Mutational analysis of a minibinder designed against an Hpt domain-containing protein

The target was an Hpt domain-containing protein from Idiomarina.

Target sequence: MTMKLSTVDFEKGLHHCDDVPSLYREVLQCYLGEFSPLIDEDALLASDNEAKIKIHTLKSLTATIGADTFSEFVGQVFNKWPSLTDSEKRQEIRQLNHFLFEVNQKVQHYCNENPQTD

Starting binder sequence: MSEREQRRAIRDALESAREMLERRYPGVSLDADGEFVDEVEIEVTPPEGDAATQRRVRRVLLIAFQLNRVIDATLRARIIAGDAEREETIDQNQ

Computed backbone of the complex, before any changes:
């Protein structure tokens, strides 16, 4: 279900950060710094190596912060990437960006509601 | 090109981990040895702690490497907290 793809379980993400709120917020801010700019499809099509690094990083970080369903979707894109045509790659990136934008909005909202560095 | 970038990413990840660990465990020591881009040996010694501290250190190391885009590297971490010692191998590719 598409609504579940952008769900962020912040309690799970906090648990991944050993229940230390300041560490979790630090990770969330770093995540936003990396992925608030949506994925540049031209950059990824120009280099399969850069695409694999970016997509793998997104998969790993979204799992860490608690966005498991989106992380699984990103993992599917990672696995398919070598077999996709350029047109299919663009379609996958555009779909990724759609859900990435939604995940990022939820993460930003959480950070705004929990503004603490200790 | 790829090897040089990987070394830089690992160095940046170690610095990130050091900063995160210092904030949580003032006085922590983190020593790393590695000329290889595919393997890094790390020894982390918080000044005090227990098994829960070891798990936290492991998670910080993993997060720091994720944040710095280190892939295709094996992280061998020896974590010494109080009287407890634990060695872990963390595969960045899963």
């Amino acid at each position: 279900m598409t609504m579940k793809l952008s769900t962020v379980d912040f309690e799970k993400g906090l648990h991944h950060c050993d229940d230390v709120p300041s560490l979790y917020r630090e990770v969330l801010q770093c995540y936003l710094g990396e992925f608030s700019p949506l994925i540049d499809e031209d950059a990824l099509l120009a280099s399969d190596n850069e695409a694999k690094i970016k997509i793998h990083t997104l998969k790993s970080l979204t799992a860490t912060i608690g966005a498991d369903t989106f992380s699984e979707f990103v993992g599917q894109v990672f696995n398919k990437w070598p077999s996709l045509t350029d047109s299919e790659k663009r379609q996958e990136i555009r779909q990724l960006n759609h859900f990435l934008f939604e995940v990022n909005q939820k993460v930003q909202h959480y950070c705004n509601e929990n503004p603490q560095t200790d | 090109m790829s090897e040089r970038e990987q070394r830089r990413a690992i160095r940046d990840a170690l610095e990130s981990a050091r900063e995160m660990l210092e904030r949580r465990y003032p006085g922590v020591s983190l020593d790393a040895d590695g000329e290889f881009v595919d393997e890094v040996e790390i020894e982390v010694t918080p000044p005090e702690g227990d098994a829960a501290t070891q798990r936290r250190v492991r998670r910080v190391l993993l997060i720091a490497f994720q944040l710095n885009r280190v892939i295709d590297a094996t992280l061998r971490a020896r974590i010494i907290a109080g009287d407890a010692e634990r060695e872990e191998t963390i595969d960045q590719n899963q």

All structures were computed models of the complex, and all binding outcomes were predictions drawn from them rather than measurements.

(1) The first mutant carried R23H and R56N, which together were predicted to hurt binding. In the starting binder, R23 on helix 1 formed a salt bridge with target E26, while R56 on helix 2 lay against target D18 and paired with its charge. The mutant could not be placed reliably on the target. Histidine and asparagine are shorter than arginine and largely or wholly uncharged, so weaker pairing with these acids was a plausible cause. The starting design remained the running best.

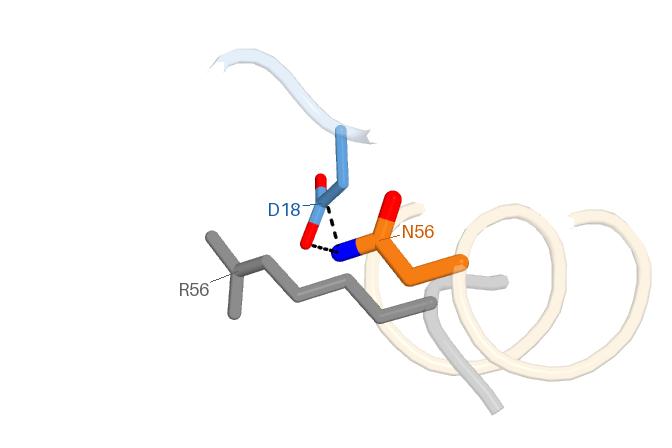
Binder mutation R56N beside target D18, with the old side chain in gray, the new one in orange and the target in blue. Dashes in these pictures mark polar contacts in a single prediction; the text follows the consensus of the predictions, so the two can differ.

(2) R59K and R69S probably left the binder holding the target more tightly, according to the prediction. On helix 2, binder R59 had hydrogen-bonded to the backbone of target H15 and H16; K59 kept the bond to H15 and added a salt bridge with target D18. Binder loop residue R69 had paired with target E34 and touched I53, but it also sat near the positive charge of target K54. S69 instead hydrogen-bonded to target T57. The new charge pair or the relief of repulsion may have accounted for the gain, and both mutations were carried forward.

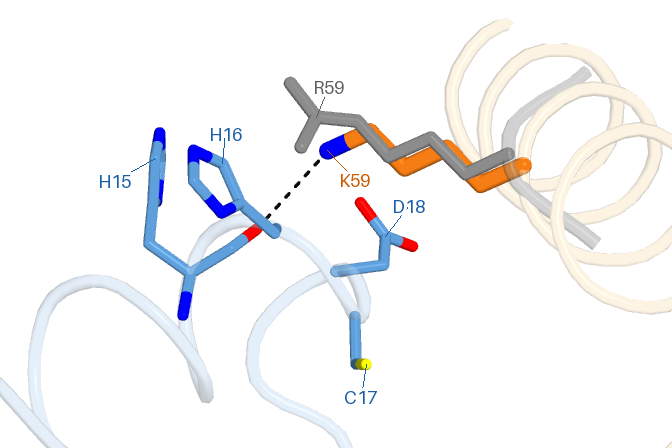
Binder mutation R59K with target H15, H16, C17 and D18.

(3) The binder bearing V60W and I63M was predicted to engage the target far less tightly than the running best did. On helix 2, binder V60 had rested on target L23 and binder I63 on target V27, making a compact hydrophobic contact. No dependable arrangement emerged for the mutant. A bulky tryptophan may have crowded this surface, or a flexible methionine may have fitted it less well than isoleucine. Neither was kept.

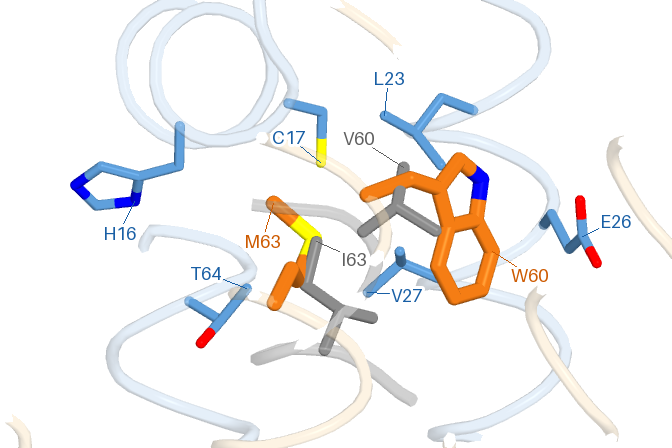
Binder mutations I63M and V60W with target H16, C17, L23, E26, V27 and T64.

(4) Predicted affinity after E19R and Q92M was greatly improved. Binder position 19, on helix 1, had no persistent target contact before or after, and M92, near the C terminus, only grazed target H56, where glutamine had made no lasting contact. Elsewhere, binder I63 gained contact with target C17, and binder V60 lost contact with target L23. These small shifts did not explain so large a gain, although a more positive helix might have suited the acidic residues of the site. This mutant became the running best.

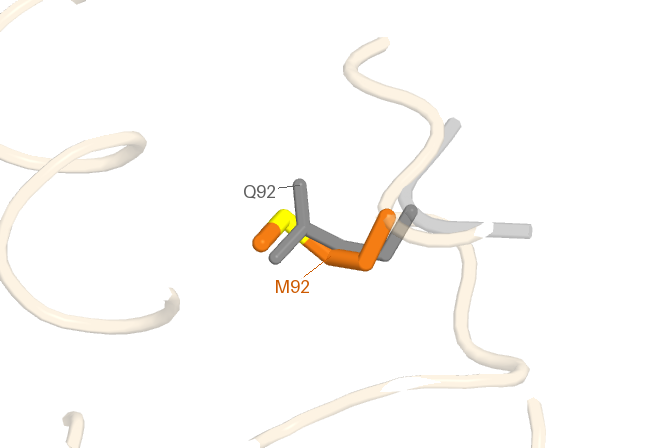
Binder mutation Q92M, with no target residue near enough to be drawn.

(5) R24K with I71V amounted to a large downgrade in predicted binding. Binder R24, on helix 1, had lain against target L23 and formed a salt bridge with E26, while binder loop residue I71 had nestled among target K52, I53 and H56. The mutant's position on the target was uncertain. Both mutations were chemically conservative, which suggested that side-chain reach or shape mattered at one or both positions. The pair was discarded.

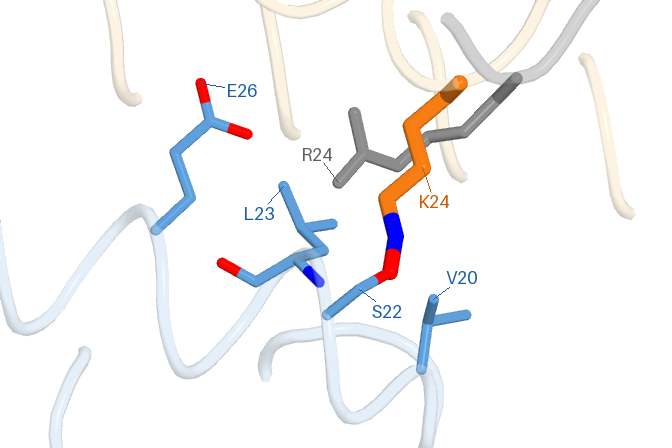
Binder mutation R24K with target V20, S22, L23 and E26.

(6) The next mutant combined M20Y and N93Q, and was predicted to hurt binding severely. Binder M20, on helix 1, had only brushed target L23 and E26, and binder N93, in the tail, had been just within reach of target H56. With no trustworthy model of the mutant complex, such light contacts left the loss unexplained, although a rigid aromatic ring at position 20 may have been hard to accommodate. The running best was unchanged.

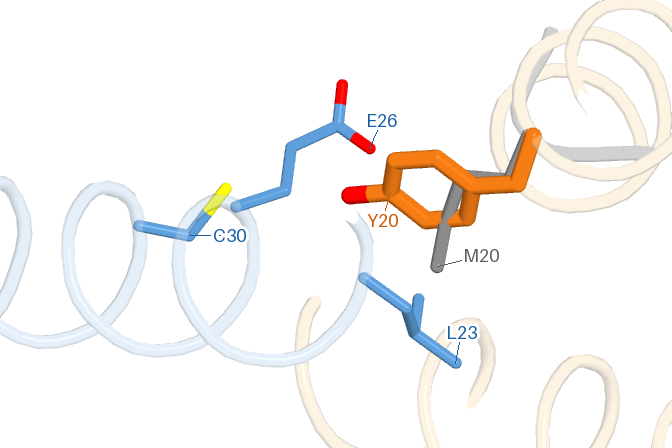
Binder mutation M20Y with target L23, E26 and C30.

(7) S69N and I71A were expected to leave the binder holding the target much less tightly. Binder S69 had sat against target T57 and hydrogen-bonded to it, and binder I71 had covered target K52, I53 and H56. The modelling settled on no reliable complex. Alanine would have removed most of the hydrophobic surface at position 71, and the larger asparagine may not have reproduced the serine's bond. Neither mutation was retained.

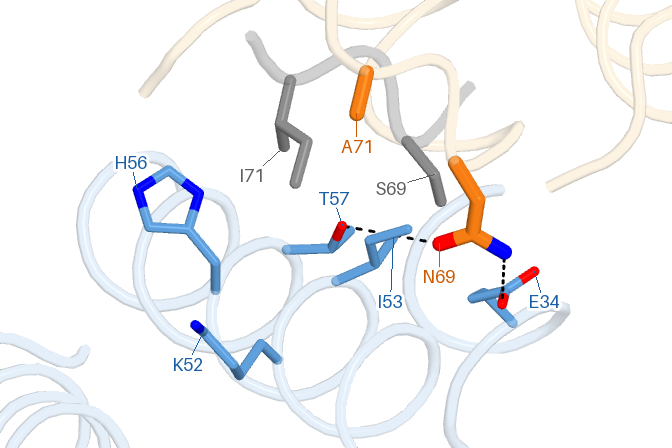
Binder mutations S69N and I71A with target E34, K52, I53, H56 and T57.

(8) The binder bearing I71L and D72A was computed to engage the target far more weakly than the running best did. Binder L71 still touched target H56 but no longer reached K52 or I53, and A72 lost the salt bridge that the aspartate had made with target K52. A new hydrogen bond from binder R24 to the backbone of target S22, and renewed contact between binder V60 and target L23, evidently did not compensate. The loop appeared to depend on the shape of isoleucine, the neighbouring negative charge or both, and the mutant was set aside.

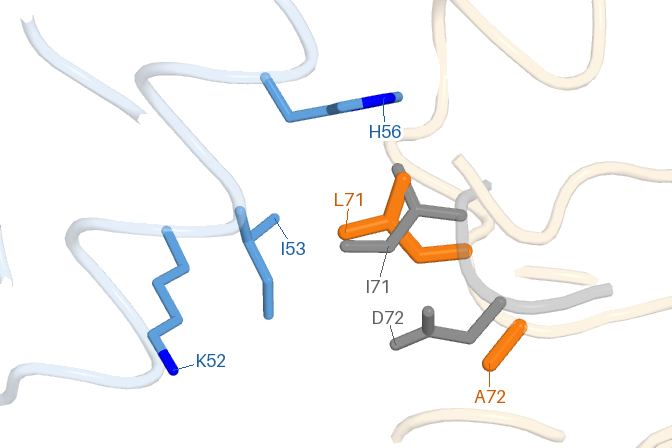
Binder mutations I71L and D72A with target K52, I53 and H56.

(9) Modelled affinity after R24K and Q66L was sharply reduced. Binder Q66, on helix 2, had rested against target S60 and hydrogen-bonded to T64, a bond that a leucine side chain cannot make. Lysine may also have been a poor substitute for binder R24 against target L23 and E26. The mutant had no well-defined placement, and because R24K was never tested alone, its share of the loss was unknown. The running best stood.

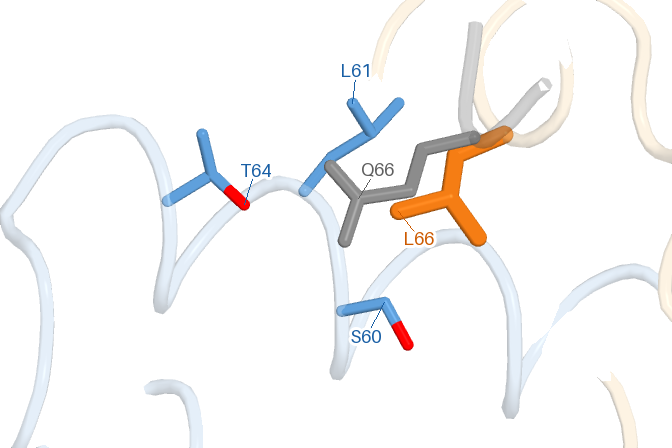
Binder mutation Q66L with target S60, L61 and T64.

(10) A further mutant paired M20H with R56K, and was predicted to harm binding greatly. Binder R56 had stretched across target D18 and V20 and formed a salt bridge with D18, whereas binder M20 had only skimmed target L23 and E26. The new contacts could not be established. Lysine preserved the charge but may have lacked the reach of arginine's flat guanidinium group; the histidine ring at position 20 could also have been responsible. Both mutations were dropped.

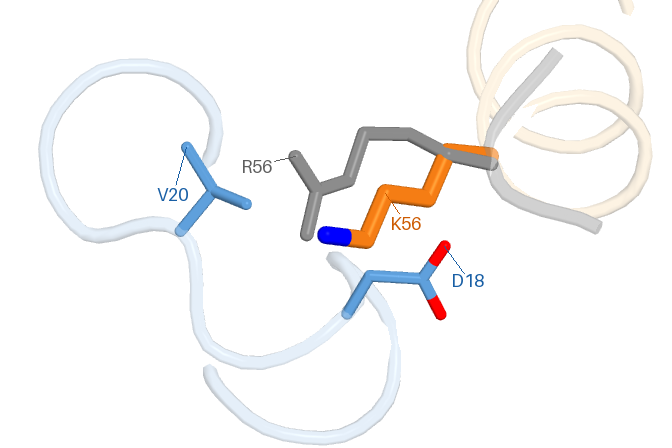
Binder mutation R56K with target D18 and V20.

(11) By prediction, A9R and Q94E probably tightened binding. On helix 1, where alanine had made no persistent contact, binder R9 formed a salt bridge with target E50 and lay against I53. At the binder's C terminus, the backbone hydrogen bond of residue 94 moved from target H56 to K59. The backbone of binder N93 now bonded to target H56, and binder Q66 gained contact with target L61. The longer side chain, the rearranged tail or both may have helped, and this mutant became the running best.

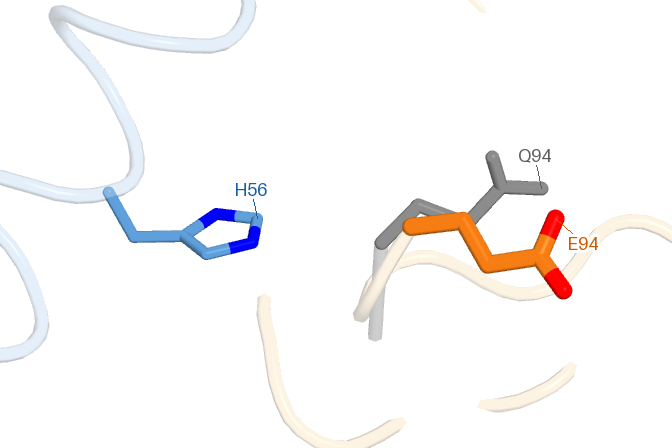
Binder mutation Q94E with target H56.

(12) S16Y with R24Y represented a downgrade in computed binding. On helix 1, binder Y16 hydrogen-bonded to target E26, whereas serine had made no stable contact. Binder Y24 touched target V20 but gave up the arginine's salt bridge with target E26 and its contact with L23. Binder R56 also lost contact with target V20. The new interactions apparently did not make up for the old, and the pair was not adopted.

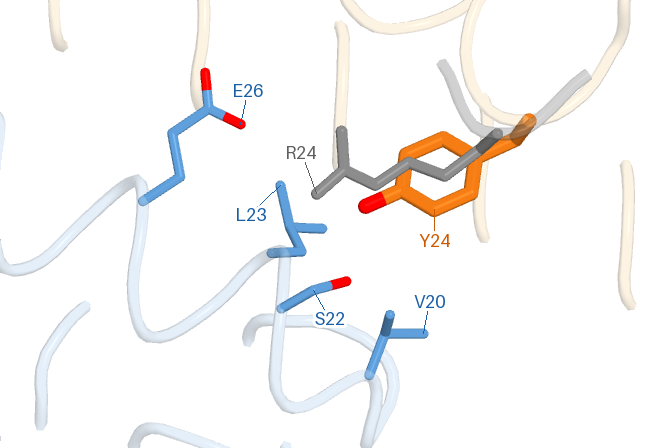
Binder mutation R24Y with target V20, S22, L23 and E26.

(13) The binder bearing M20L and R24Y was predicted to engage the target about as tightly as the running best did. Binder L20, like methionine, made only glancing contact with target L23 and E26. Binder Y24 now lay on target S22 and L23, and hydrogen bonds to the S22 backbone and to E26 replaced the arginine's salt bridge. Binder R19 gained a salt bridge with target E26, while binder R9 lost its pairing with target E50. Gains and losses seemed to cancel, and the running best was kept.

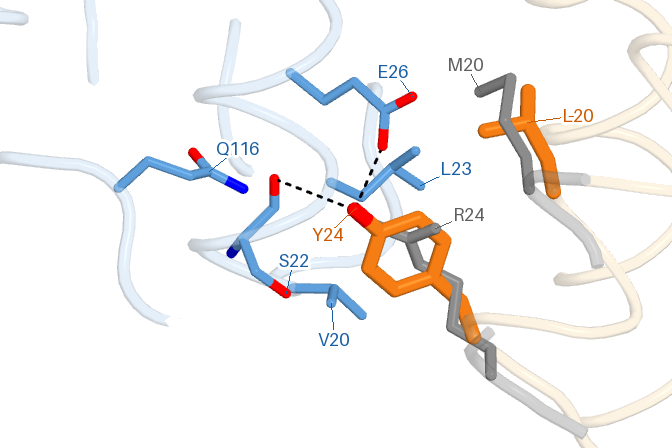
Binder mutations R24Y and M20L with target V20, S22, L23, E26 and Q116.

(14) Expected affinity after I63L and I71V was greatly reduced. Binder I63 had fitted against target C17 and V27, and binder I71 against target K52, I53 and H56. The mutant yielded no credible bound arrangement. Both replacements remained hydrophobic, so the loss suggested that the branching or length of isoleucine mattered at one or both sites. Neither was carried forward.

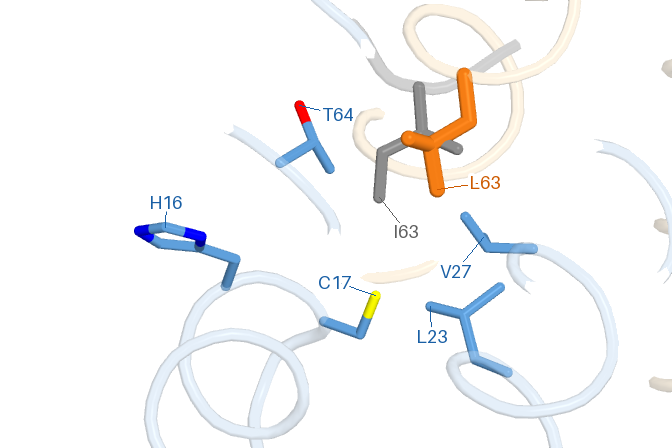
Binder mutation I63L with target H16, C17, L23, V27 and T64.

(15) R24Q with E94D was roughly neutral for predicted binding. Binder Q24 lost the arginine's contacts with target L23 and E26 and only grazed V20. Binder D94 lost the backbone hydrogen bond to target K59 and lightly touched target H56. The contacts did not explain this tolerance, although the lost interactions may simply have been dispensable. The running best was again unchanged.

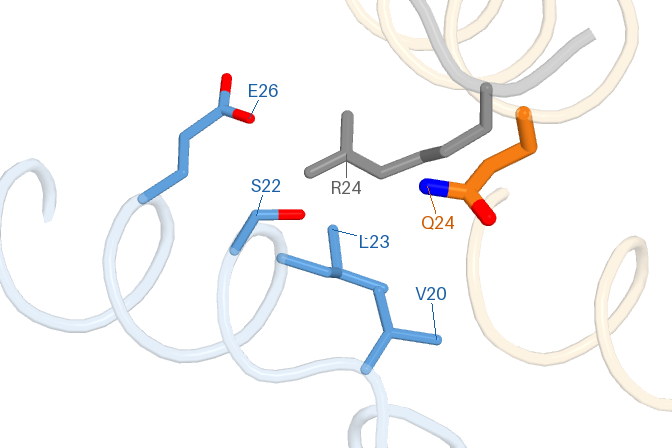
Binder mutation R24Q with target V20, S22, L23 and E26.

(16) The next mutant carried R24Y and P46A, which were predicted to help binding. In place of the arginine's salt bridge, binder Y24 hydrogen-bonded to target E26 and the S22 backbone, and it spread across target V20, S22 and L23. Binder R19 paired with target E26, and binder Y25 hydrogen-bonded to target D18. Binder R56 lost contact with target V20, and binder S69 lost its hydrogen bond to target T57. Position 46, on the binder's second strand, had no lasting target contact as either residue. The broad fit of the tyrosine was a plausible source of the gain, but R24Y had fared differently with other partners, so an indirect effect of P46A could not be excluded. Both mutations were retained.

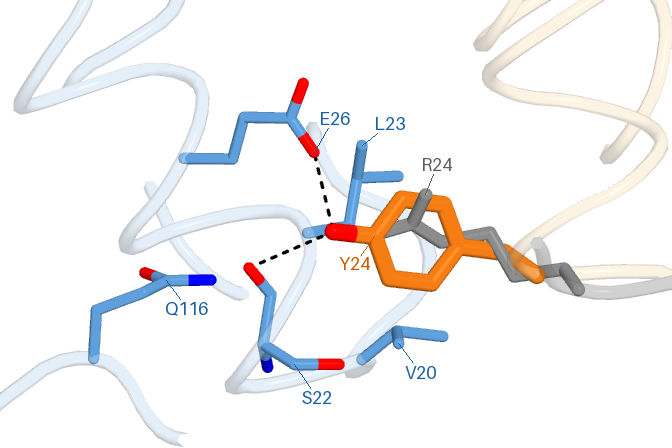
Binder mutation R24Y with target V20, S22, L23, E26 and Q116.

Mutant 16 was the best design overall. It carried A9R, E19R, R24Y, P46A, R59K, R69S, Q92M and Q94E, had a confidently modelled interface, and was predicted to bind far better than the starting design.

Final binder sequence: MSEREQRRRIRDALESARRMLERYYPGVSLDADGEFVDEVEIEVTAPEGDAATQRRVRKVLLIAFQLNSVIDATLRARIIAGDAEREETIDMNE

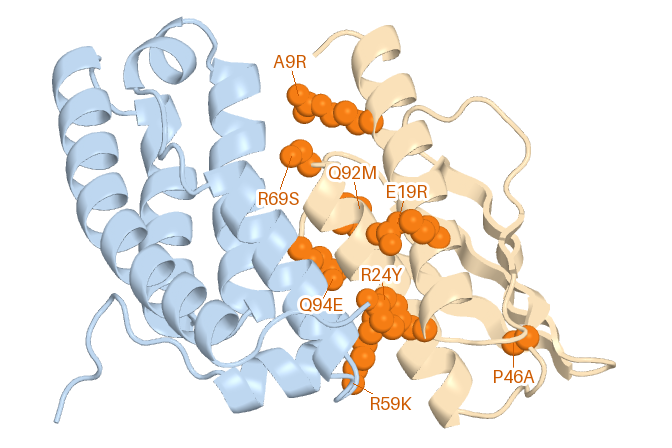
The whole final complex, with the target in pale blue, the binder in pale orange and the side chains that differ from the start as orange spheres.

Taken together, the predictions favored positive side chains facing the target's acids: binder R19 and R23 at target E26, and binder R56 and K59 at target D18. They favored hydrophobic contact along helix 2, with binder I63 on target C17 and V27 and binder L67 on target C30 and L61, beside a polar Q66 that hydrogen-bonded to target T64. In the following binder loop, the preferred combination was a small serine at 69 against target T57, isoleucine at 71 against target K52, I53 and H56, and aspartate at 72 paired with target K52. Binder position 24 accepted arginine, glutamine or tyrosine depending on the accompanying mutations, with tyrosine covering target V20, S22 and L23 in the best design.

The predictions disfavored every mutant that replaced binder I63 or I71, even conservatively, as well as those that shortened R23 or R56, removed the polar group of Q66 or D72, or placed tryptophan at 60, an aromatic ring at 20 or lysine at 24. Because the mutations were made in pairs, these cautions applied to the combinations tested and were only inferred for individual positions.